# Redesigning a minibinder for Pyrin domain-containing protein 2

The target is Pyrin domain-containing protein 2.

Target sequence: MASSAPLDFDLLNLLEQLNQDELSTFKALVRTLALQNELQQVSPVELDQAGGKQLAEILTTRCPRDWVEVVAIQVFVKMNRAELSERVKDQLRERALKSLQANKPPSSGMTWTEKPPREDLEEILQRLEEREP

Starting binder sequence: SEEEEELEELIEAAEERIEELFAKARQLREYIEEAEDEREAQHLQAYVPYLLIRIADLYEFINKNENRLAAARARRRRHQ

In silico complex, binder last:
């Protein structure tokens, strides 16, 4: 069902730009990068036999969305298809902007910042770097 | 060679950071789910895409350094 296609991650369009050898490479790399339970609800046979349409549906409905988006970026980079990787990043940026727009503060009351909370993200990353010896 | 060892260490460090950033994404989503204010939770969700883009930049860093490592290994084989 295409109930939310305009706002969803458009993996189908990206996978349709791969030839058959590239699609096979994509599947193999996804399996390599699935180190935890990301593919637990995906039959290995079903994944192996999937065309681009079915693969996009499998990944977007049965795998964690954050992981799928990052895995696609990594796989496209490893395949030397950086233009496809950039398209995934563009979709992520668009989602962030829509999230900020949908969450505008009430017209009465305190003003909320409408910028992404970038300073908090950098603080988290810095703590991560500082915790290692 | 010393160049190869340095590149291997950079790649390993970046891979380790990627694992840490995925863990932070999970922690952030858990924080968002526990937030009592729905507007705050929706606002905080904007952090997730930027965190994912950071991870993607690290993957690009790894790819570039893997290419450099391969080239260094090829040069070492020519200079026995």

Every structure and binding effect here is a model prediction, and experiments might show something different.

## Step 1: Phe17 and Thr48

We give the starting binder, our first reference, phenylalanine in place of Arg17 and threonine in place of Val48. Arg17 has no lasting partner, while Val48 grazes the target's Asp66. The variant underperforms in silico and cannot be placed reliably on the target, so either mutation could be responsible.

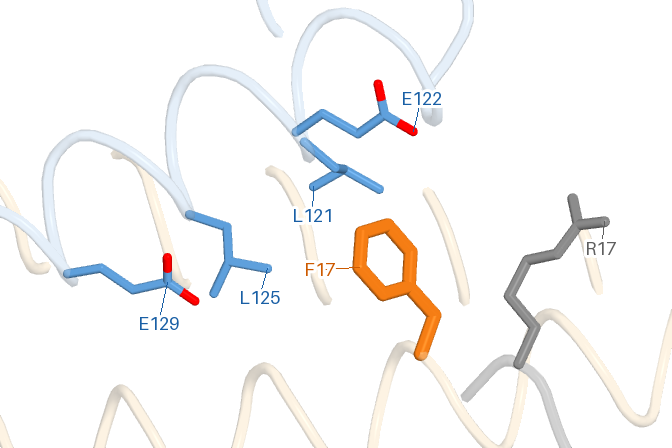
Phenylalanine in place of Arg17 near the target's Leu121 and Leu125, with the old side chain gray, the new one orange and target residues blue. In every panel, a dashed line is a polar contact in that particular model; some don't hold up in repeat predictions, and the text doesn't count them.

## Step 2: Tyr21, Lys29 and Glu57

Next come tyrosine in place of Leu21, lysine in place of Arg29 and glutamate in place of Asp57. Leu21 has no regular contact; Arg29 and Asp57 form salt bridges with the target's Asp66 and Lys89, respectively. Predicted binding is about level. Lys29 keeps its bridge and Glu57 switches to the target's Arg118, so conserving charge may suffice.

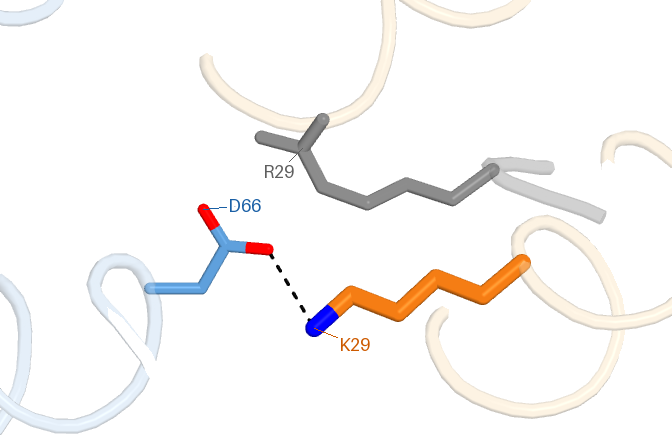
Lysine in place of Arg29, beside the target's Asp66.

## Step 3: Asp20 and Lys39

We try aspartate in place of Glu20, which lacks a partner, and lysine in place of Arg39, which brushes the target's Asn103 and Pro105. The variant ties with the reference in silico. Lys39 loses those light contacts and Asp20 nears the target's like-charged Glu129; apparently neither matters much.

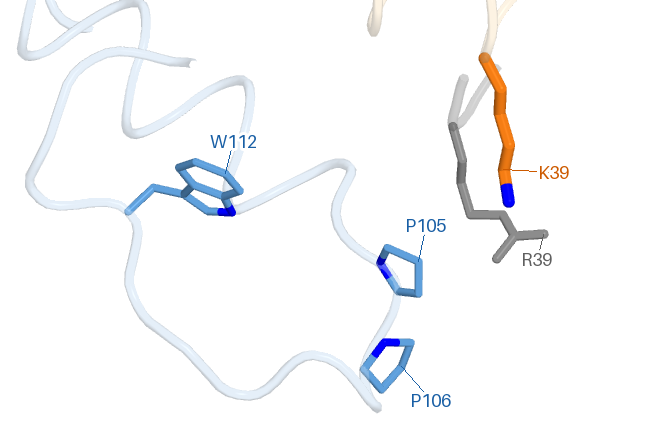
Lysine in place of Arg39, near the target's Pro105 and Trp112.

## Step 4: Glu45 and Leu49

In the binder's second helix, we put glutamate in place of Gln45, which makes no lasting contact, and leucine in place of Pro49, which rests against the target's Leu92 and Ala96. This is a far better predicted binder and becomes the reference.

The pose shifts. Glu45 bridges to the target's Arg95, despite the nearby Asp8, and Leu49 lies against the target's Asp8, Arg95 and Ala96. The binder's Arg29 also gains a bridge to that Asp8. Leucine restores a backbone hydrogen bond donor that proline lacks, which may steady the helix, but we cannot separate the two mutations' contributions.

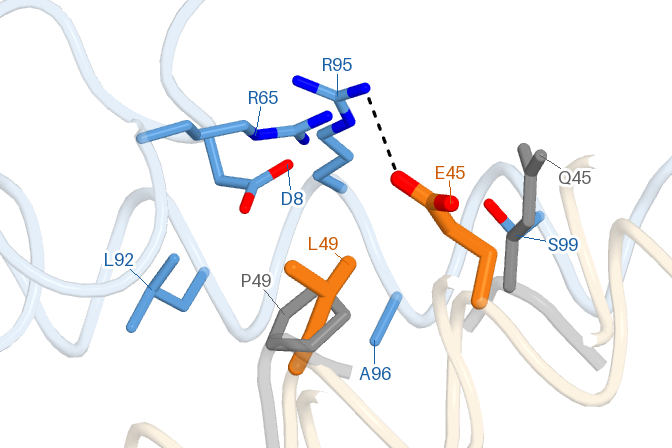
Glutamate in place of Gln45 and leucine in place of Pro49, with the target's Asp8, Arg95 and Ala96.

## Step 5: Met50 and Leu54

Now consider methionine in place of Tyr50 and leucine in place of Arg54. Tyr50 contacts the target's Ala96 and Pro116 and hydrogen-bonds to its Glu114 backbone; Arg54 sits near the target's like-charged Arg118. The predicted effect is neutral. In a shifted pose, Met50 retains only Pro116 and Leu54 skims the target's Leu121. Relieved repulsion might offset the lost contacts.

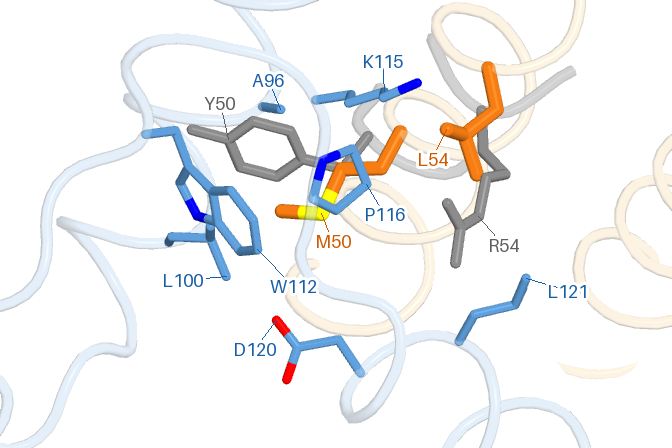
Methionine in place of Tyr50 and leucine in place of Arg54, near the target's Ala96, Pro116 and Leu121.

## Step 6: Gly46, Arg52 and Met68

This step brings glycine in place of Ala46, arginine in place of Leu52 and methionine in place of Arg68. Ala46 nestles against the target's Ala96 and Leu100, Leu52 meets its Leu92, and Arg68 has no partner. The variant badly underperforms in silico.

The binder moves, Arg52 bridges to the target's Asp66 and Glu69, and Gly46 makes only faint contact. The bridge from the binder's Glu45 disappears. New charge pairs seemingly cannot repay the lost nonpolar packing, and glycine may also loosen the helix.

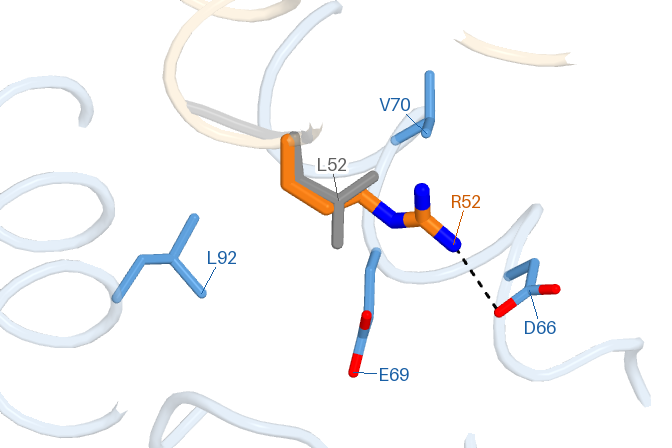
Arginine in place of Leu52, among the target's Asp66, Glu69, Val70 and Leu92.

## Step 7: Ala52 and Asn57

What about alanine in place of Leu52 and asparagine in place of Asp57? The original residues engage the target's Leu92 and Lys89, respectively. We get a much poorer predicted binder, with no dependable placement. Shrinking a hydrophobic side chain and neutralizing a salt bridge could each contribute.

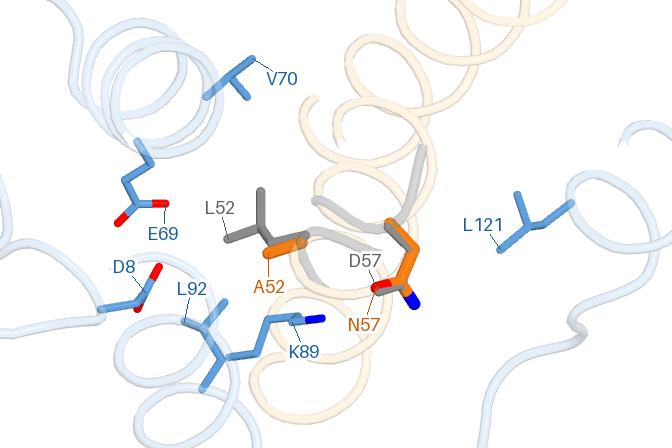
Alanine in place of Leu52 and asparagine in place of Asp57, with the target's Lys89 and Leu92.

## Step 8: Met22, Phe38 and Lys54

We test methionine in place of Phe22, phenylalanine in place of Glu38 and lysine in place of Arg54. Phe22 leans on the target's Asp66 and Val70, Glu38 is unpartnered, and Arg54 lies near the target's Arg118. Little changes in silico. Met22 preserves the Val70 contact, perhaps the one that counts, while Phe38 finds no partner and Lys54 only grazes Arg118.

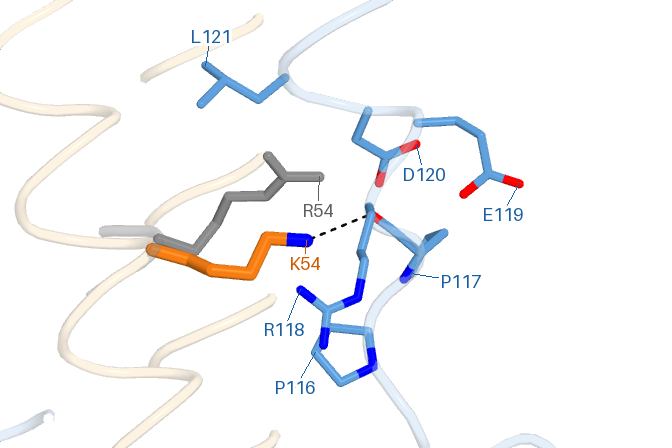
Lysine in place of Arg54, near the target's Arg118 and Asp120.

## Step 9: Met10, Tyr57 and Asp63

Here we have methionine in place of Leu10, tyrosine in place of Asp57 and aspartate in place of Asn63. On the target, Leu10 brushes Leu128, Asp57 pairs with Lys89, and Asn63 contacts Val77. The design underperforms by a wide margin in silico, and its position is uncertain. Losing the binder's negative charge at 57 is again a suspect, as is putting a charge beside a valine.

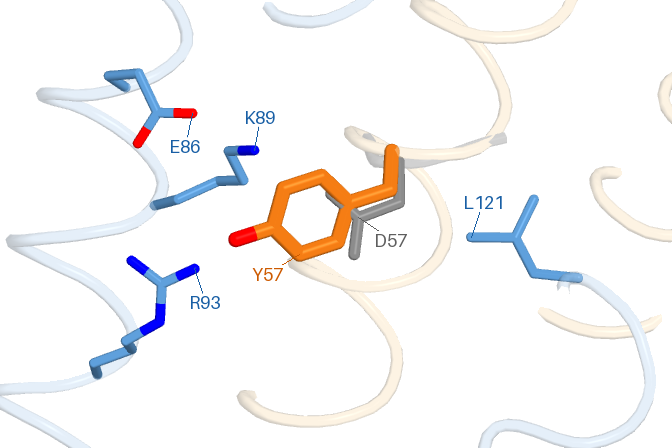
Tyrosine in place of Asp57, near the target's Glu86, Lys89 and Arg93.

## Step 10: Arg22, Met37 and Ala52

We combine arginine in place of Phe22, methionine in place of Asp37 and alanine in place of Leu52. Phe22 touches the target's Asp66 and Val70, Leu52 touches its Leu92, and Asp37 sits unpartnered in a loop. The result is a far poorer predicted binder without a trustworthy pose, plausibly because two hydrophobic contacts are stripped at once.

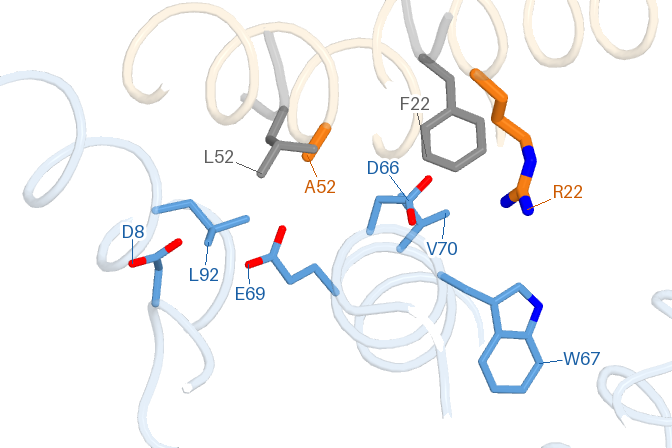
Arginine in place of Phe22 and alanine in place of Leu52, around the target's Asp66, Val70 and Leu92.

## Step 11: Gln39 and Leu56

Take glutamine in place of Arg39, which skims the target's Pro105, and leucine in place of Ala56, which fits against its Ile73 and Lys89. This pair underperforms in silico. Gln39 meets the target's Asn103, and Leu56 additionally reaches its Ser85 and Val88, but the binder shifts. The site may lack room for leucine, though the mutation is not tested alone.

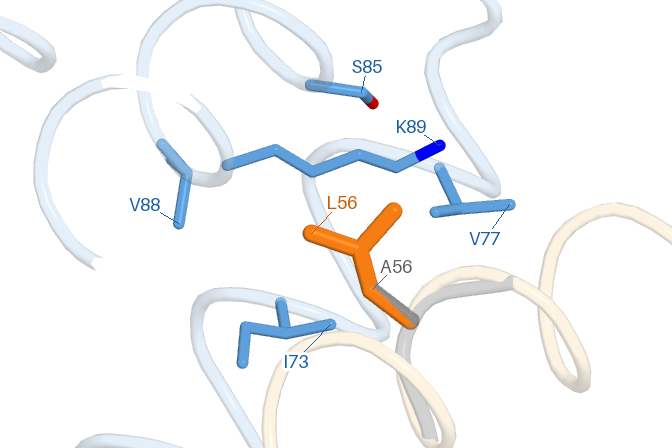
Leucine in place of Ala56, among the target's Ile73, Ser85, Val88 and Lys89.

## Step 12: Asn39, Leu50 and Gly54

We turn to asparagine in place of Arg39, leucine in place of Tyr50 and glycine in place of Arg54. These residues lie by the target's Pro105, Ala96 and Pro116, and Arg118, respectively. Predicted binding holds roughly steady. As the pose adjusts, Asn39 hydrogen-bonds to the target's backbone at Lys104 and Pro105, Leu50 makes only light contact, and Gly54 loses touch. These positions appear tolerant.

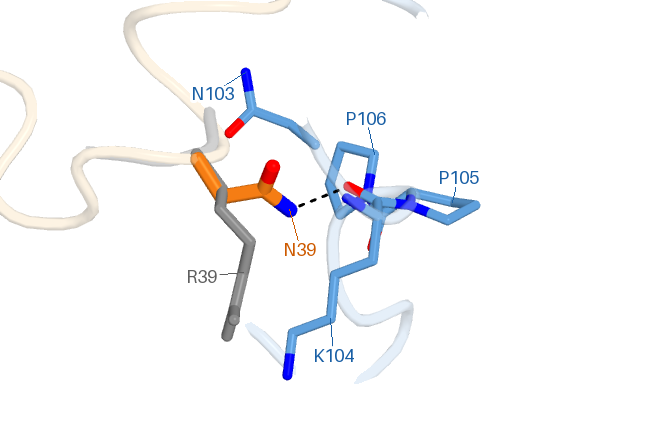
Asparagine in place of Arg39, beside the target's Lys104 and Pro105.

## Step 13: Tyr45 and Val61

The mutations are tyrosine in place of Glu45, which bridges to the target's Arg95, and valine in place of Phe61, which grazes its Leu128. In silico, the variant underperforms heavily. Both new side chains touch the target only lightly. The lost bridge is a likely cause, although valine also suits helices poorly.

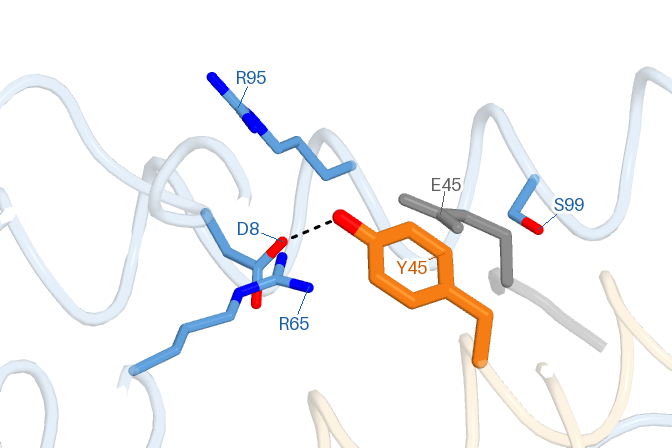
Tyrosine in place of Glu45, near the target's Arg65, Arg95 and Ser99.

## Step 14: Phe26, Gln38 and Leu66

We introduce phenylalanine in place of Arg26, glutamine in place of Glu38 and leucine in place of the binder's Glu66. Arg26 rests on the target's Asp66, Glu38 has no partner, and Glu66 pairs with the target's Lys78. This is a much poorer predicted binder. None of the replacements holds a contact, and in the altered pose the binder's Arg29 loses its bridges to the target's Asp8 and Glu69. Weaker charge matching probably explains the drop.

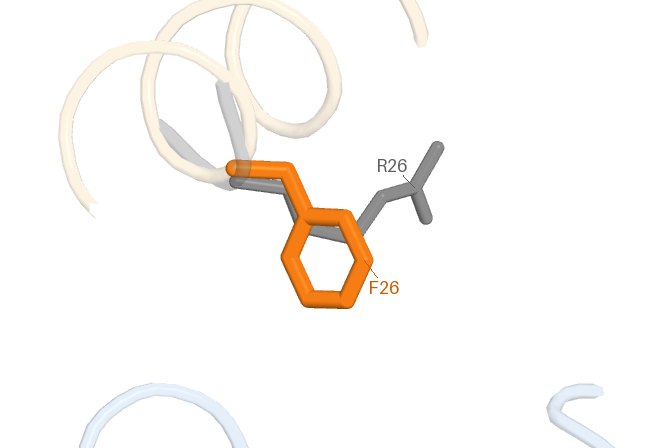
Phenylalanine in place of Arg26, with no target residue close enough to show.

## Step 15: Ala3 and Asn42

Next is alanine in place of Glu3, which has no target contact, with asparagine in place of Gln42, which lies against the target's Ser99. The variant outperforms the reference in silico and replaces it. Ala3 stays unengaged, while the shorter amide of Asn42 hydrogen-bonds to the target's Asn103. That bond may help, as may a new bridge from the binder's Lys24 to the target's Glu122.

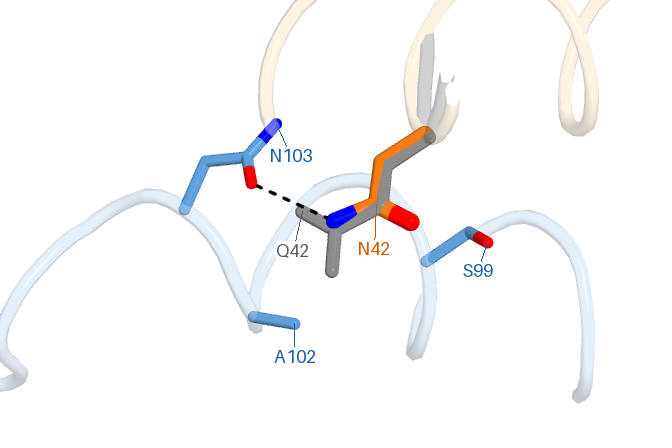
Asparagine in place of Gln42, with the target's Ser99 and Asn103.

## Step 16: Met25, Glu43 and Tyr61

We put methionine in place of Ala25, glutamate in place of His43 and tyrosine in place of Phe61. In this reference, only His43 has a steady partner, the target's Leu100. We obtain a better predicted binder and carry all three mutations forward.

Met25 reaches the target's Asp66, Glu43 brushes its Leu100 and Asn103, and Tyr61 remains free. The binder's Leu52 and Ile55 gain contacts with the target's Glu69 and Val70, though others, including the recent Lys24 bridge, vanish. Fuller packing around Asp66 and Val70 may outweigh those losses.

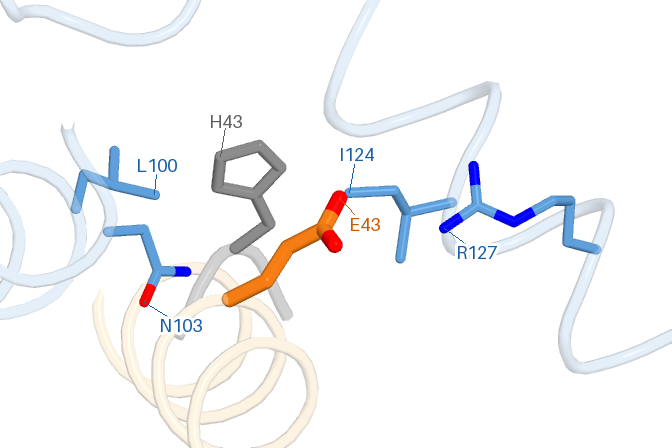
Glutamate in place of His43, near the target's Leu100 and Asn103.

## Step 17: Glu13 and Arg64

We try glutamate in place of Ala13 and arginine in place of Lys64, neither of which engages the target. The variant matches the reference in silico, probably because the replacements make no lasting contact either.

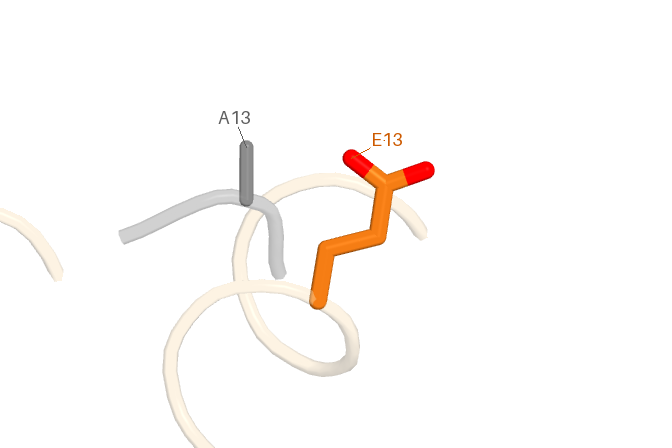
Glutamate in place of Ala13, with no target residue near enough to draw.

## The mutations of steps 4, 15 and 16 together

The best design comes from step 16. It is a far better predicted binder than the start, with a confidently modelled interface.

Final binder sequence: SEAEEELEELIEAAEERIEELFAKMRQLREYIEEAEDEREANELEAYVLYLLIRIADLYEYINKNENRLAAARARRRRHQ

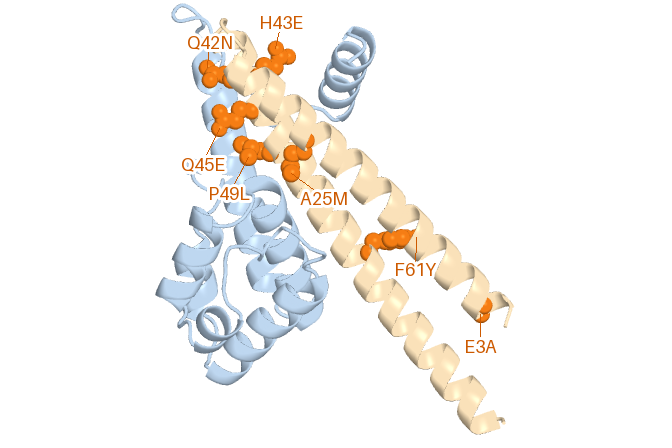
The final complex, with the target pale blue, the binder pale orange and the mutated side chains as orange spheres.

## What the predictions favor

Since mutations always come in groups, these preferences are inferences. The predictions favor a nonpolar core on the binder: leucines at 49 and 52 against the target's Ala96 and Leu92, phenylalanine or methionine at 22 against its Val70, and small alanines at 46 and 56. The binder's Ile53 and Tyr59 also contact the target, but go untested.

Around that core, they favor matched charges. Acidic binder residues at 45, 57 and 66 face the target's Arg95, Lys89 and Lys78, while basic ones at 26 and 29 face its Asp66. Methionine at binder position 25 and asparagine at 42 add packing and a hydrogen bond, and positions 39, 50 and 54 allow some variety.

The changes to avoid in the binder, by these predictions, are shrinking or charging Leu52, putting arginine at 22, trading Ala46 for glycine or Ala56 for leucine, and neutralizing the charges that pair with the target.